Interviewer: The target is an ABM domain-containing protein, with this sequence: MAVAVIMEFTGATLEQYDQVIGKMGLTPAGPAPAGALGHWVAATDDGILVTDLWRSRELYDAFAKEQIGPFSVEAGFPGPPKVTYLEAHNYFTPGAAA

The starting minibinder is: SKADQRQMTDIYAEKLINHGDKVLDQADALDAGLPAEASGGLNPAQMRAKLKQVRRLIKNLIREVERAGYHKYLKRLRRLLRRVRRQLAQ

All structures and binding changes here are computed predictions, not observations.

The first step puts aspartate in place of Glu64, which lies in the binder's second helix against target Pro80. Is this variant predicted to be a poorer binder than the parent sequence?

Designer: No, an equivalent one. The shorter side chain loses its hold on Pro80, suggesting that contact matters little. We keep the parent sequence, meaning the best design so far.

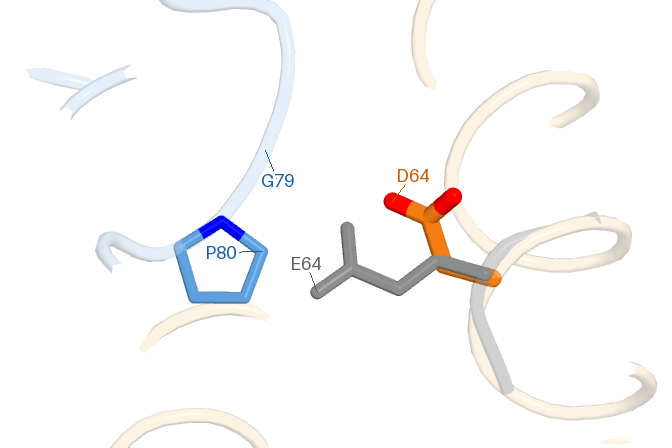
Aspartate in place of Glu64 near target Gly79 and Pro80, with the old side chain gray, the new one orange and target residues blue. These views use one predicted model apiece and draw its polar contacts as dashes; the description keeps to bonds found in a majority of the models.

Interviewer: In the binder's first helix, Gln7 hydrogen-bonds to target Arg57 and Asp61, and Ile11 rests on target Ala64 and Lys65. Do phenylalanine in place of Gln7 and tyrosine in place of Ile11 leave affinity intact?

Designer: No, predicted affinity drops sharply, and no reliable bound arrangement emerges. Lost hydrogen bonds or added bulk could be responsible, but the edits can't be separated.

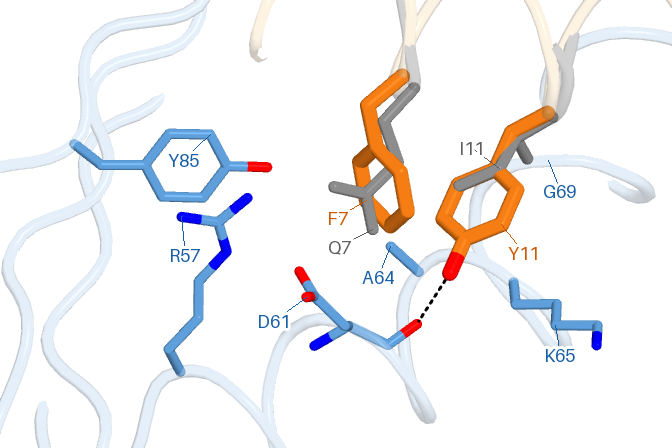
Phenylalanine in place of Gln7 and tyrosine in place of Ile11, near target Arg57, Asp61, Ala64 and Lys65.

Interviewer: Binder Asp4 forms a salt bridge with target Arg57 and touches target Tyr85. Does phenylalanine in its place strengthen the hold?

Designer: No, modelled binding gets much weaker. The ring touches both residues but cannot pair with arginine's charge, which probably explains the loss. Binder Met8 and Glu64 also part from target Tyr60 and Pro80, respectively.

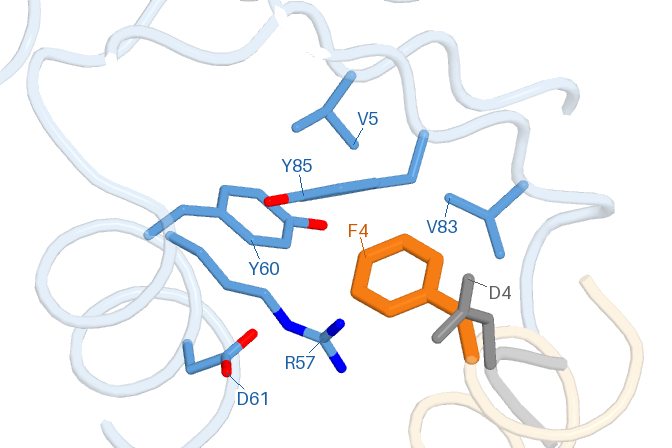
Phenylalanine in place of Asp4, near target Arg57 and Tyr85.

Interviewer: Binder Tyr12 lies against target Val73, Gly79 and Pro80 and hydrogen-bonds to the backbone of target Phe77. Is leucine in its place affinity-enhancing, affinity-reducing or neutral?

Designer: Strongly affinity-reducing, by prediction. The complex is too uncertain to read contacts from. This parent sequence may depend on tyrosine's fit, though that needn't mean the position always requires a ring.

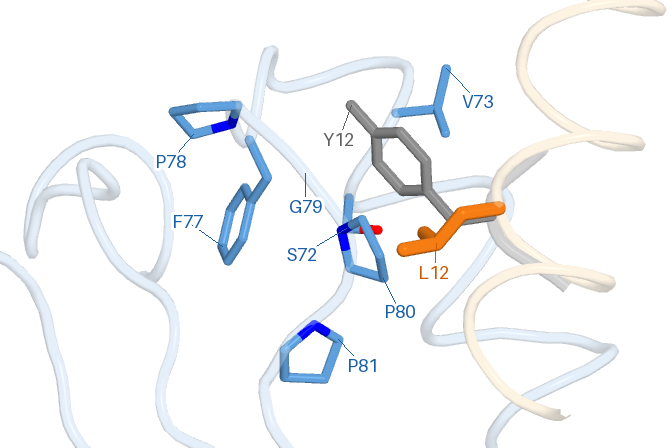
Leucine in place of Tyr12, overlaid on the earlier design's pose, near target Val73, Phe77 and Pro80.

Interviewer: Next come serine in place of binder Met8, which contacts target Tyr60, Pro81 and Val83, and isoleucine in place of binder Leu16, which contacts target Val73. My colleague expects poorer binding. Do you agree?

Designer: Yes, predicted binding is far poorer, with no dependable placement on the target. Small, polar serine may leave methionine's hydrophobic patch uncovered, but isoleucine could contribute too.

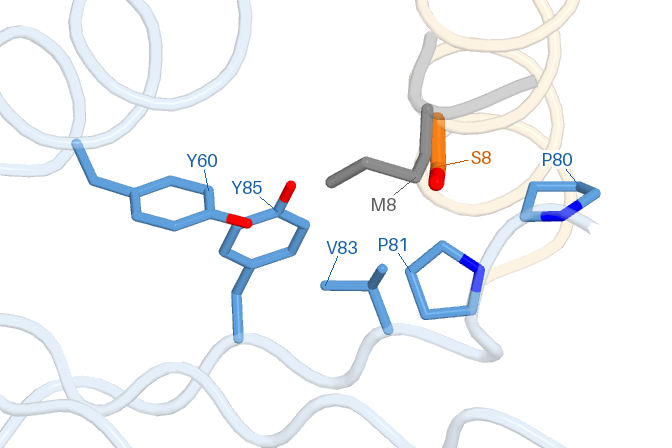
Serine in place of Met8, near target Tyr60, Pro81 and Val83.

Interviewer: How does histidine in place of binder Ile11, which sits on target Ala64 and Lys65, affect the favourability of binding?

Designer: Computed favourability goes down. Histidine keeps only Lys65, and binder Gln7 loses its hydrogen bond to target Asp61. The more polar ring probably covers the alanine less well.

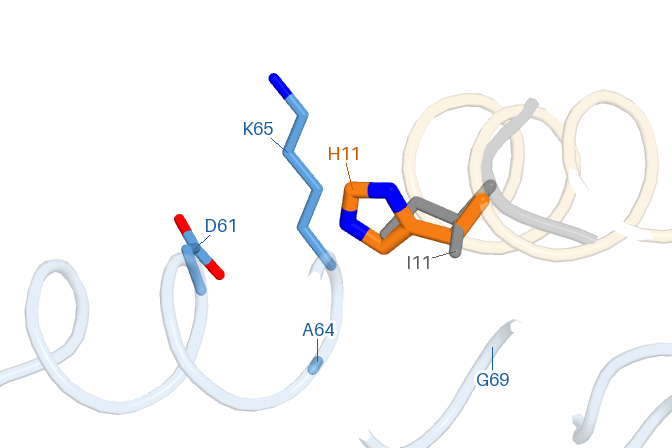
Histidine in place of Ile11, near target Asp61, Ala64 and Lys65.

Interviewer: Still on the starting binder, take tryptophan in place of Tyr12, beside target Val73 and Pro80, with isoleucine in place of Leu88, a third-helix residue without lasting target contact. Is this a poorer binder?

Designer: No, it is predicted to be better, and becomes the parent sequence. Tryptophan gives up the hydrogen bond but spreads across target Phe9, Ser72, Val73, Phe77, Gly79, Pro80 and Pro81. Binder His19, Asn60 and Leu61 also reach target Glu74, Pro78 and Pro80, respectively, while binder Gln5 leaves target Lys82. Broader packing may help, though Ile88, still off the interface, can't be excluded.

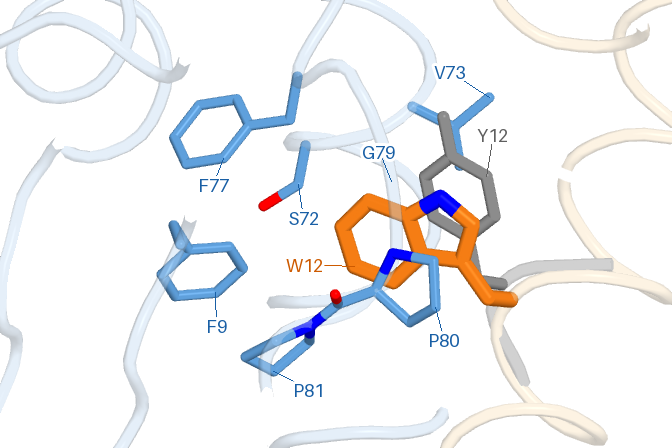
Tryptophan in place of Tyr12, near target Phe9, Val73, Phe77 and Pro80.

Interviewer: Binder Lys15 now touches target Lys65, Gly69 and Pro70. Does valine in its place leave affinity intact?

Designer: Predicted affinity actually increases, and the edit is carried forward. Valine meets target Gly69, Pro70 and Val73, although binder Leu16 loses Val73. A shorter, uncharged side chain probably suits this nonpolar stretch and avoids repelling Lys65.

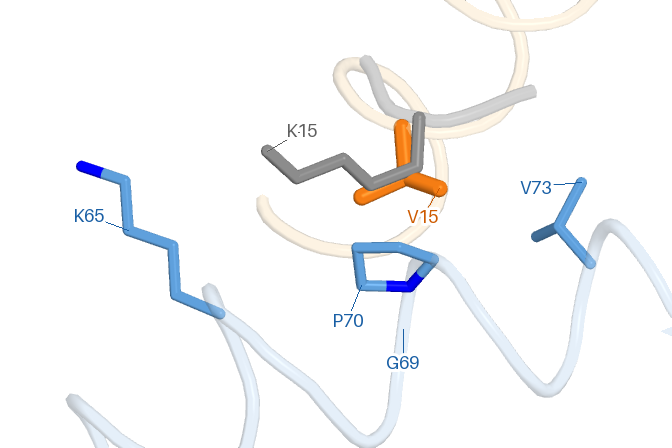
Valine in place of Lys15, near target Lys65, Gly69, Pro70 and Val73.

Interviewer: Binder Trp12 covers that broad patch around target Pro80, and binder Val15 meets target Gly69, Pro70 and Val73. Do phenylalanine in place of Trp12 and alanine in place of Val15 strengthen the hold?

Designer: Yes, modelled binding strengthens, and both enter the parent sequence. Phenylalanine touches just target Val73, Gly79 and Pro80, alanine keeps valine's contacts, and binder Leu16 regains Val73. Smaller side chains may let the helix settle better.

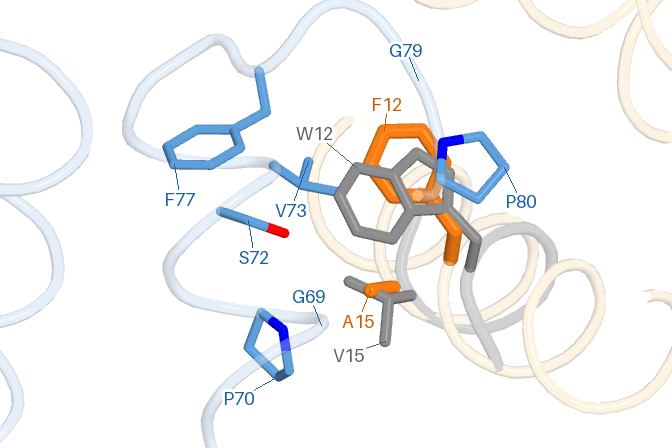
Phenylalanine in place of Trp12 and alanine in place of Val15, near target Gly69, Pro70, Val73 and Pro80.

Interviewer: How would you classify serine in place of Ala13, in the binder's first helix, with glutamate in place of Leu34, in a binder loop? Neither original residue steadily contacts the target.

Designer: Neutral, as predicted, so neither is kept. Both positions stay off the interface, which probably explains it, although binder Phe12 picks up target Phe9, Gly69 and Ser72.

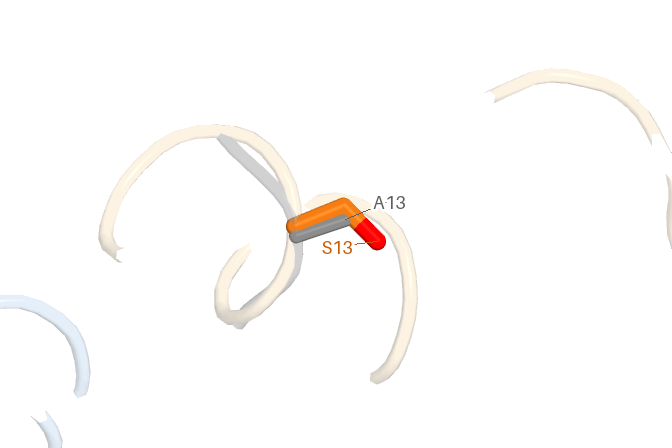
Serine in place of Ala13, with no target residue close enough to draw.

Interviewer: Now tryptophan in place of binder Ile11, on target Ala64 and Lys65, and isoleucine in place of binder Phe12, on target Val73, Gly79 and Pro80. My colleague thinks binding is poorer. Your opinion?

Designer: No, predicted binding is comparable, and the parent sequence stands. Tryptophan adds target Asp61, while isoleucine retains only Pro80. Binder Gln7 loses its bond to Asp61, and binder Met8 leaves target Tyr60. Gains and losses may cancel.

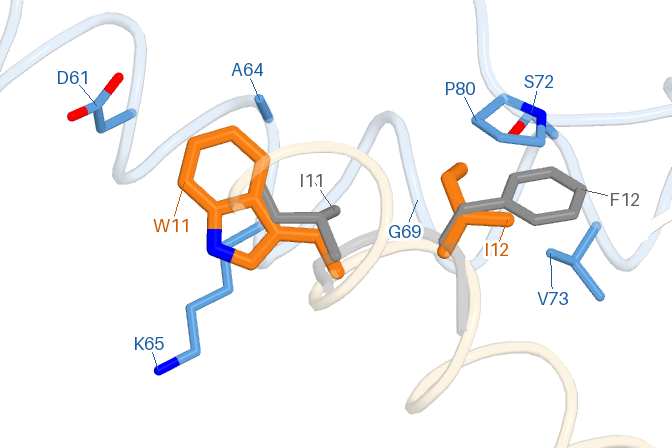
Tryptophan in place of Ile11 and isoleucine in place of Phe12, near target Asp61, Ala64, Lys65 and Pro80.

Interviewer: How does isoleucine in place of binder Glu64, against target Pro80, affect the favourability of binding?

Designer: It is essentially unaffected in the prediction, so glutamate stays. Isoleucine only grazes target Gly79 and Pro80, and binder Asn60 loses its hydrogen bond to target Pro78. This edge seems forgiving.

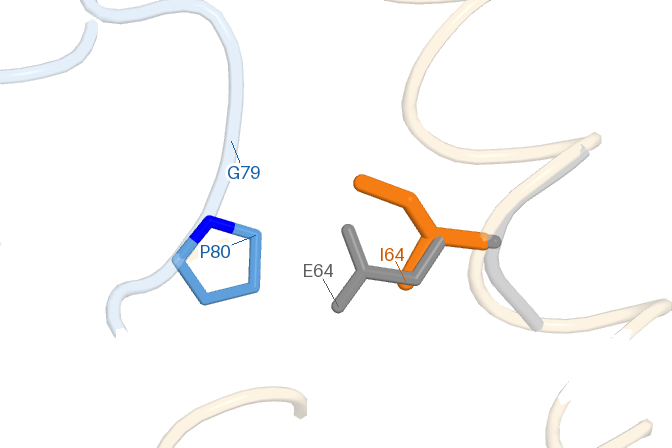
Isoleucine in place of Glu64, near target Gly79 and Pro80.

Interviewer: Binder Leu16 touches target Val73, and binder Asn60 bonds to target Pro78's backbone. With methionine in place of Leu16 and serine in place of Asn60, is the binder poorer?

Designer: No, it is predicted to be equivalent, and isn't adopted. Each replacement does its predecessor's job, which may be why. Nearby packing shifts, with binder Phe12 trading target Val73 for target Phe9, Ile68 and Gly69.

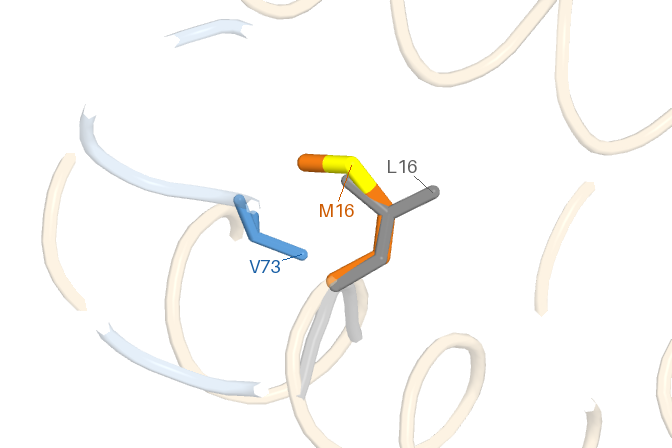
Methionine in place of Leu16, near target Val73.

Interviewer: Binder Ala15 faces target Gly69, Pro70 and Val73. Does valine in its place leave affinity intact?

Designer: No, computed affinity falls steeply. Valine touches the same residues, but binder Leu16 loses Val73 and binder His19 loses target Glu74. Valine beats lysine alongside Trp12, yet trails alanine alongside Phe12. Its branched side chain may prop the helix away, and alanine also favors helix formation.

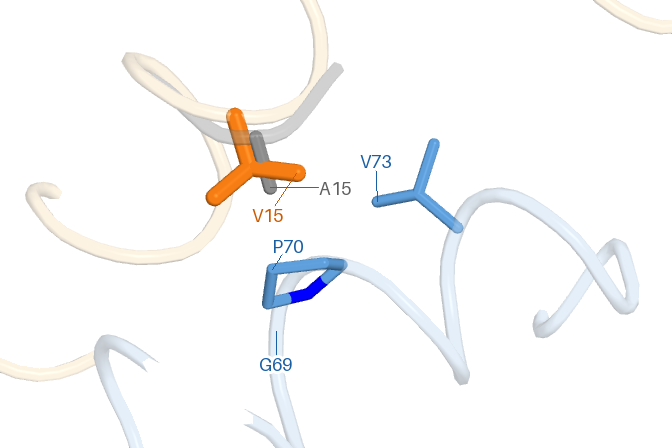
Valine in place of Ala15, near target Gly69, Pro70 and Val73.

Interviewer: Consider serine in place of binder Phe12, on target Val73, Gly79 and Pro80, with methionine in place of the binder's second-helix Leu57, on target Val73, Gly76 and Pro78. Does the hold strengthen?

Designer: No, predicted binding stays roughly level, and neither edit is kept. Serine retains only Pro80, methionine loses Pro78, and binder Lys50 gains a hydrogen bond to target Glu74's backbone. With Ala15 present, the binder may rely less on position 12.

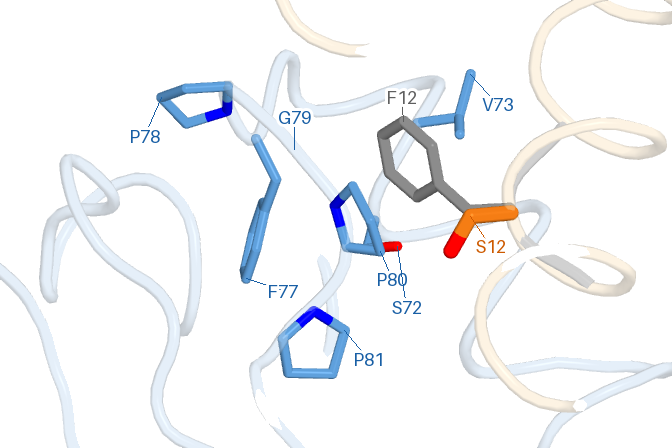
Serine in place of Phe12, near target Val73, Gly79 and Pro80.

Interviewer: Classify isoleucine in place of binder Thr9, which brushes target Pro80, with tyrosine in place of binder Phe12, on target Val73, Gly79 and Pro80.

Designer: Neutral for predicted affinity, leaving the parent sequence unchanged. Isoleucine's contact remains marginal. Tyrosine keeps the packing and restores the hydrogen bond to target Phe77, perhaps only repaying the cost of taking its hydroxyl out of water.

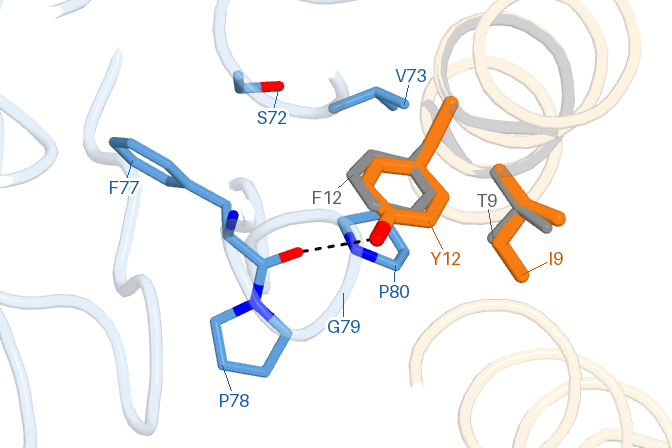
Isoleucine in place of Thr9 and tyrosine in place of Phe12, near target Val73, Phe77 and Pro80.

Interviewer: Binder Gln5 hydrogen-bonds to the backbone of target Pro81 and Val83. Does aspartate in its place bind more poorly, as my colleague thinks?

Designer: No, modelled binding is comparable, though glutamine stays. Aspartate loses those bonds and merely skims target Lys82 and Val83. The contacts don't explain this tolerance.

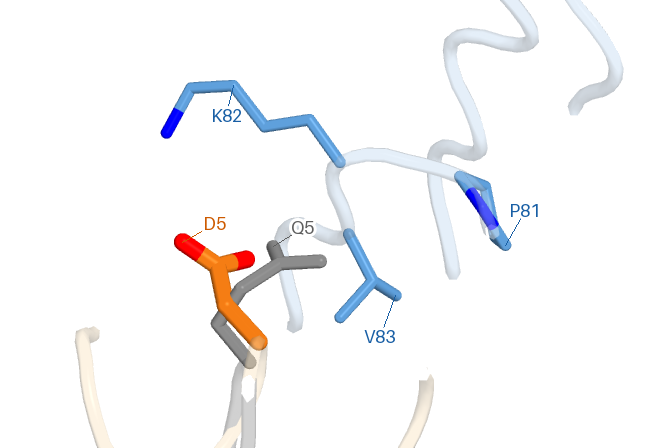
Aspartate in place of Gln5, near target Pro81, Lys82 and Val83.

Interviewer: Binder Phe12 and second-helix Leu61 share target Pro80, with Phe12 also on target Val73 and Gly79. How do valine in place of Phe12 and methionine in place of Leu61 affect favourability?

Designer: Computed favourability is about the same, so neither is carried forward. Both new residues touch only Pro80, which may suffice in this parent sequence.

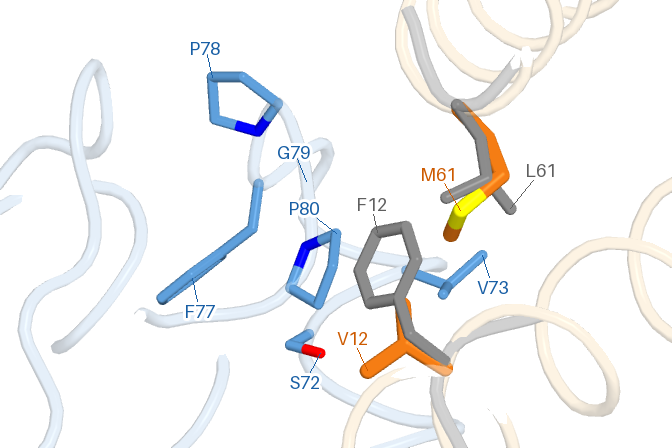
Valine in place of Phe12 and methionine in place of Leu61, near target Val73, Gly79 and Pro80.

Interviewer: Which design is best overall?

Designer: The one with phenylalanine in place of Tyr12, alanine in place of Lys15 and isoleucine in place of Leu88, predicted to bind far better than the start: SKADQRQMTDIFAEALINHGDKVLDQADALDAGLPAEASGGLNPAQMRAKLKQVRRLIKNLIREVERAGYHKYLKRLRRLLRRVRRQIAQ

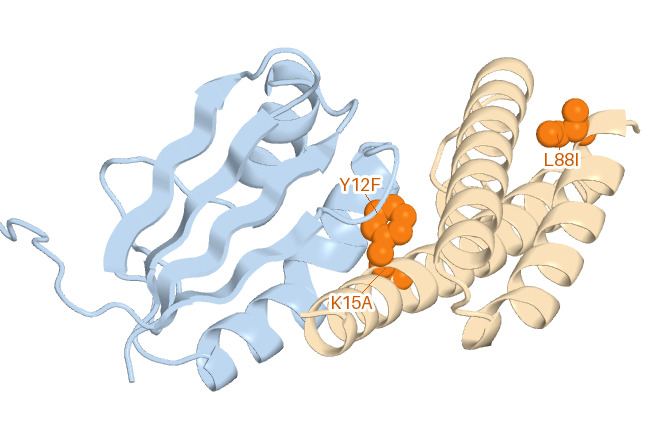
The final complex, with the target pale blue, the binder pale orange and side chains that differ from the start as orange spheres.

Interviewer: What does this target want from a binder?

Designer: The predictions favor an interface carried by the binder's first helix. At one end, they favor acidic Asp4 against target Arg57. In the middle, they favor nonpolar cover for target Ala64 from position 11, and tiny alanine at 15 against target Gly69, Pro70 and Val73. Hydrogen-bonding Gln7 and hydrophobic Met8 look worth keeping in the binder, though each changes only in a paired edit.

Phenylalanine suits binder position 12, against target Pro80. Leucine there fares badly in the starting design, but smaller residues are tolerated in paired edits once Ala15 is present. Binder Gln5 and the second-helix contacts appear adaptable. The predictions disfavor trading the charge at binder position 4 for an aromatic ring, histidine at 11, aromatics at 7 and 11 together, and lysine or valine where alanine fits at 15.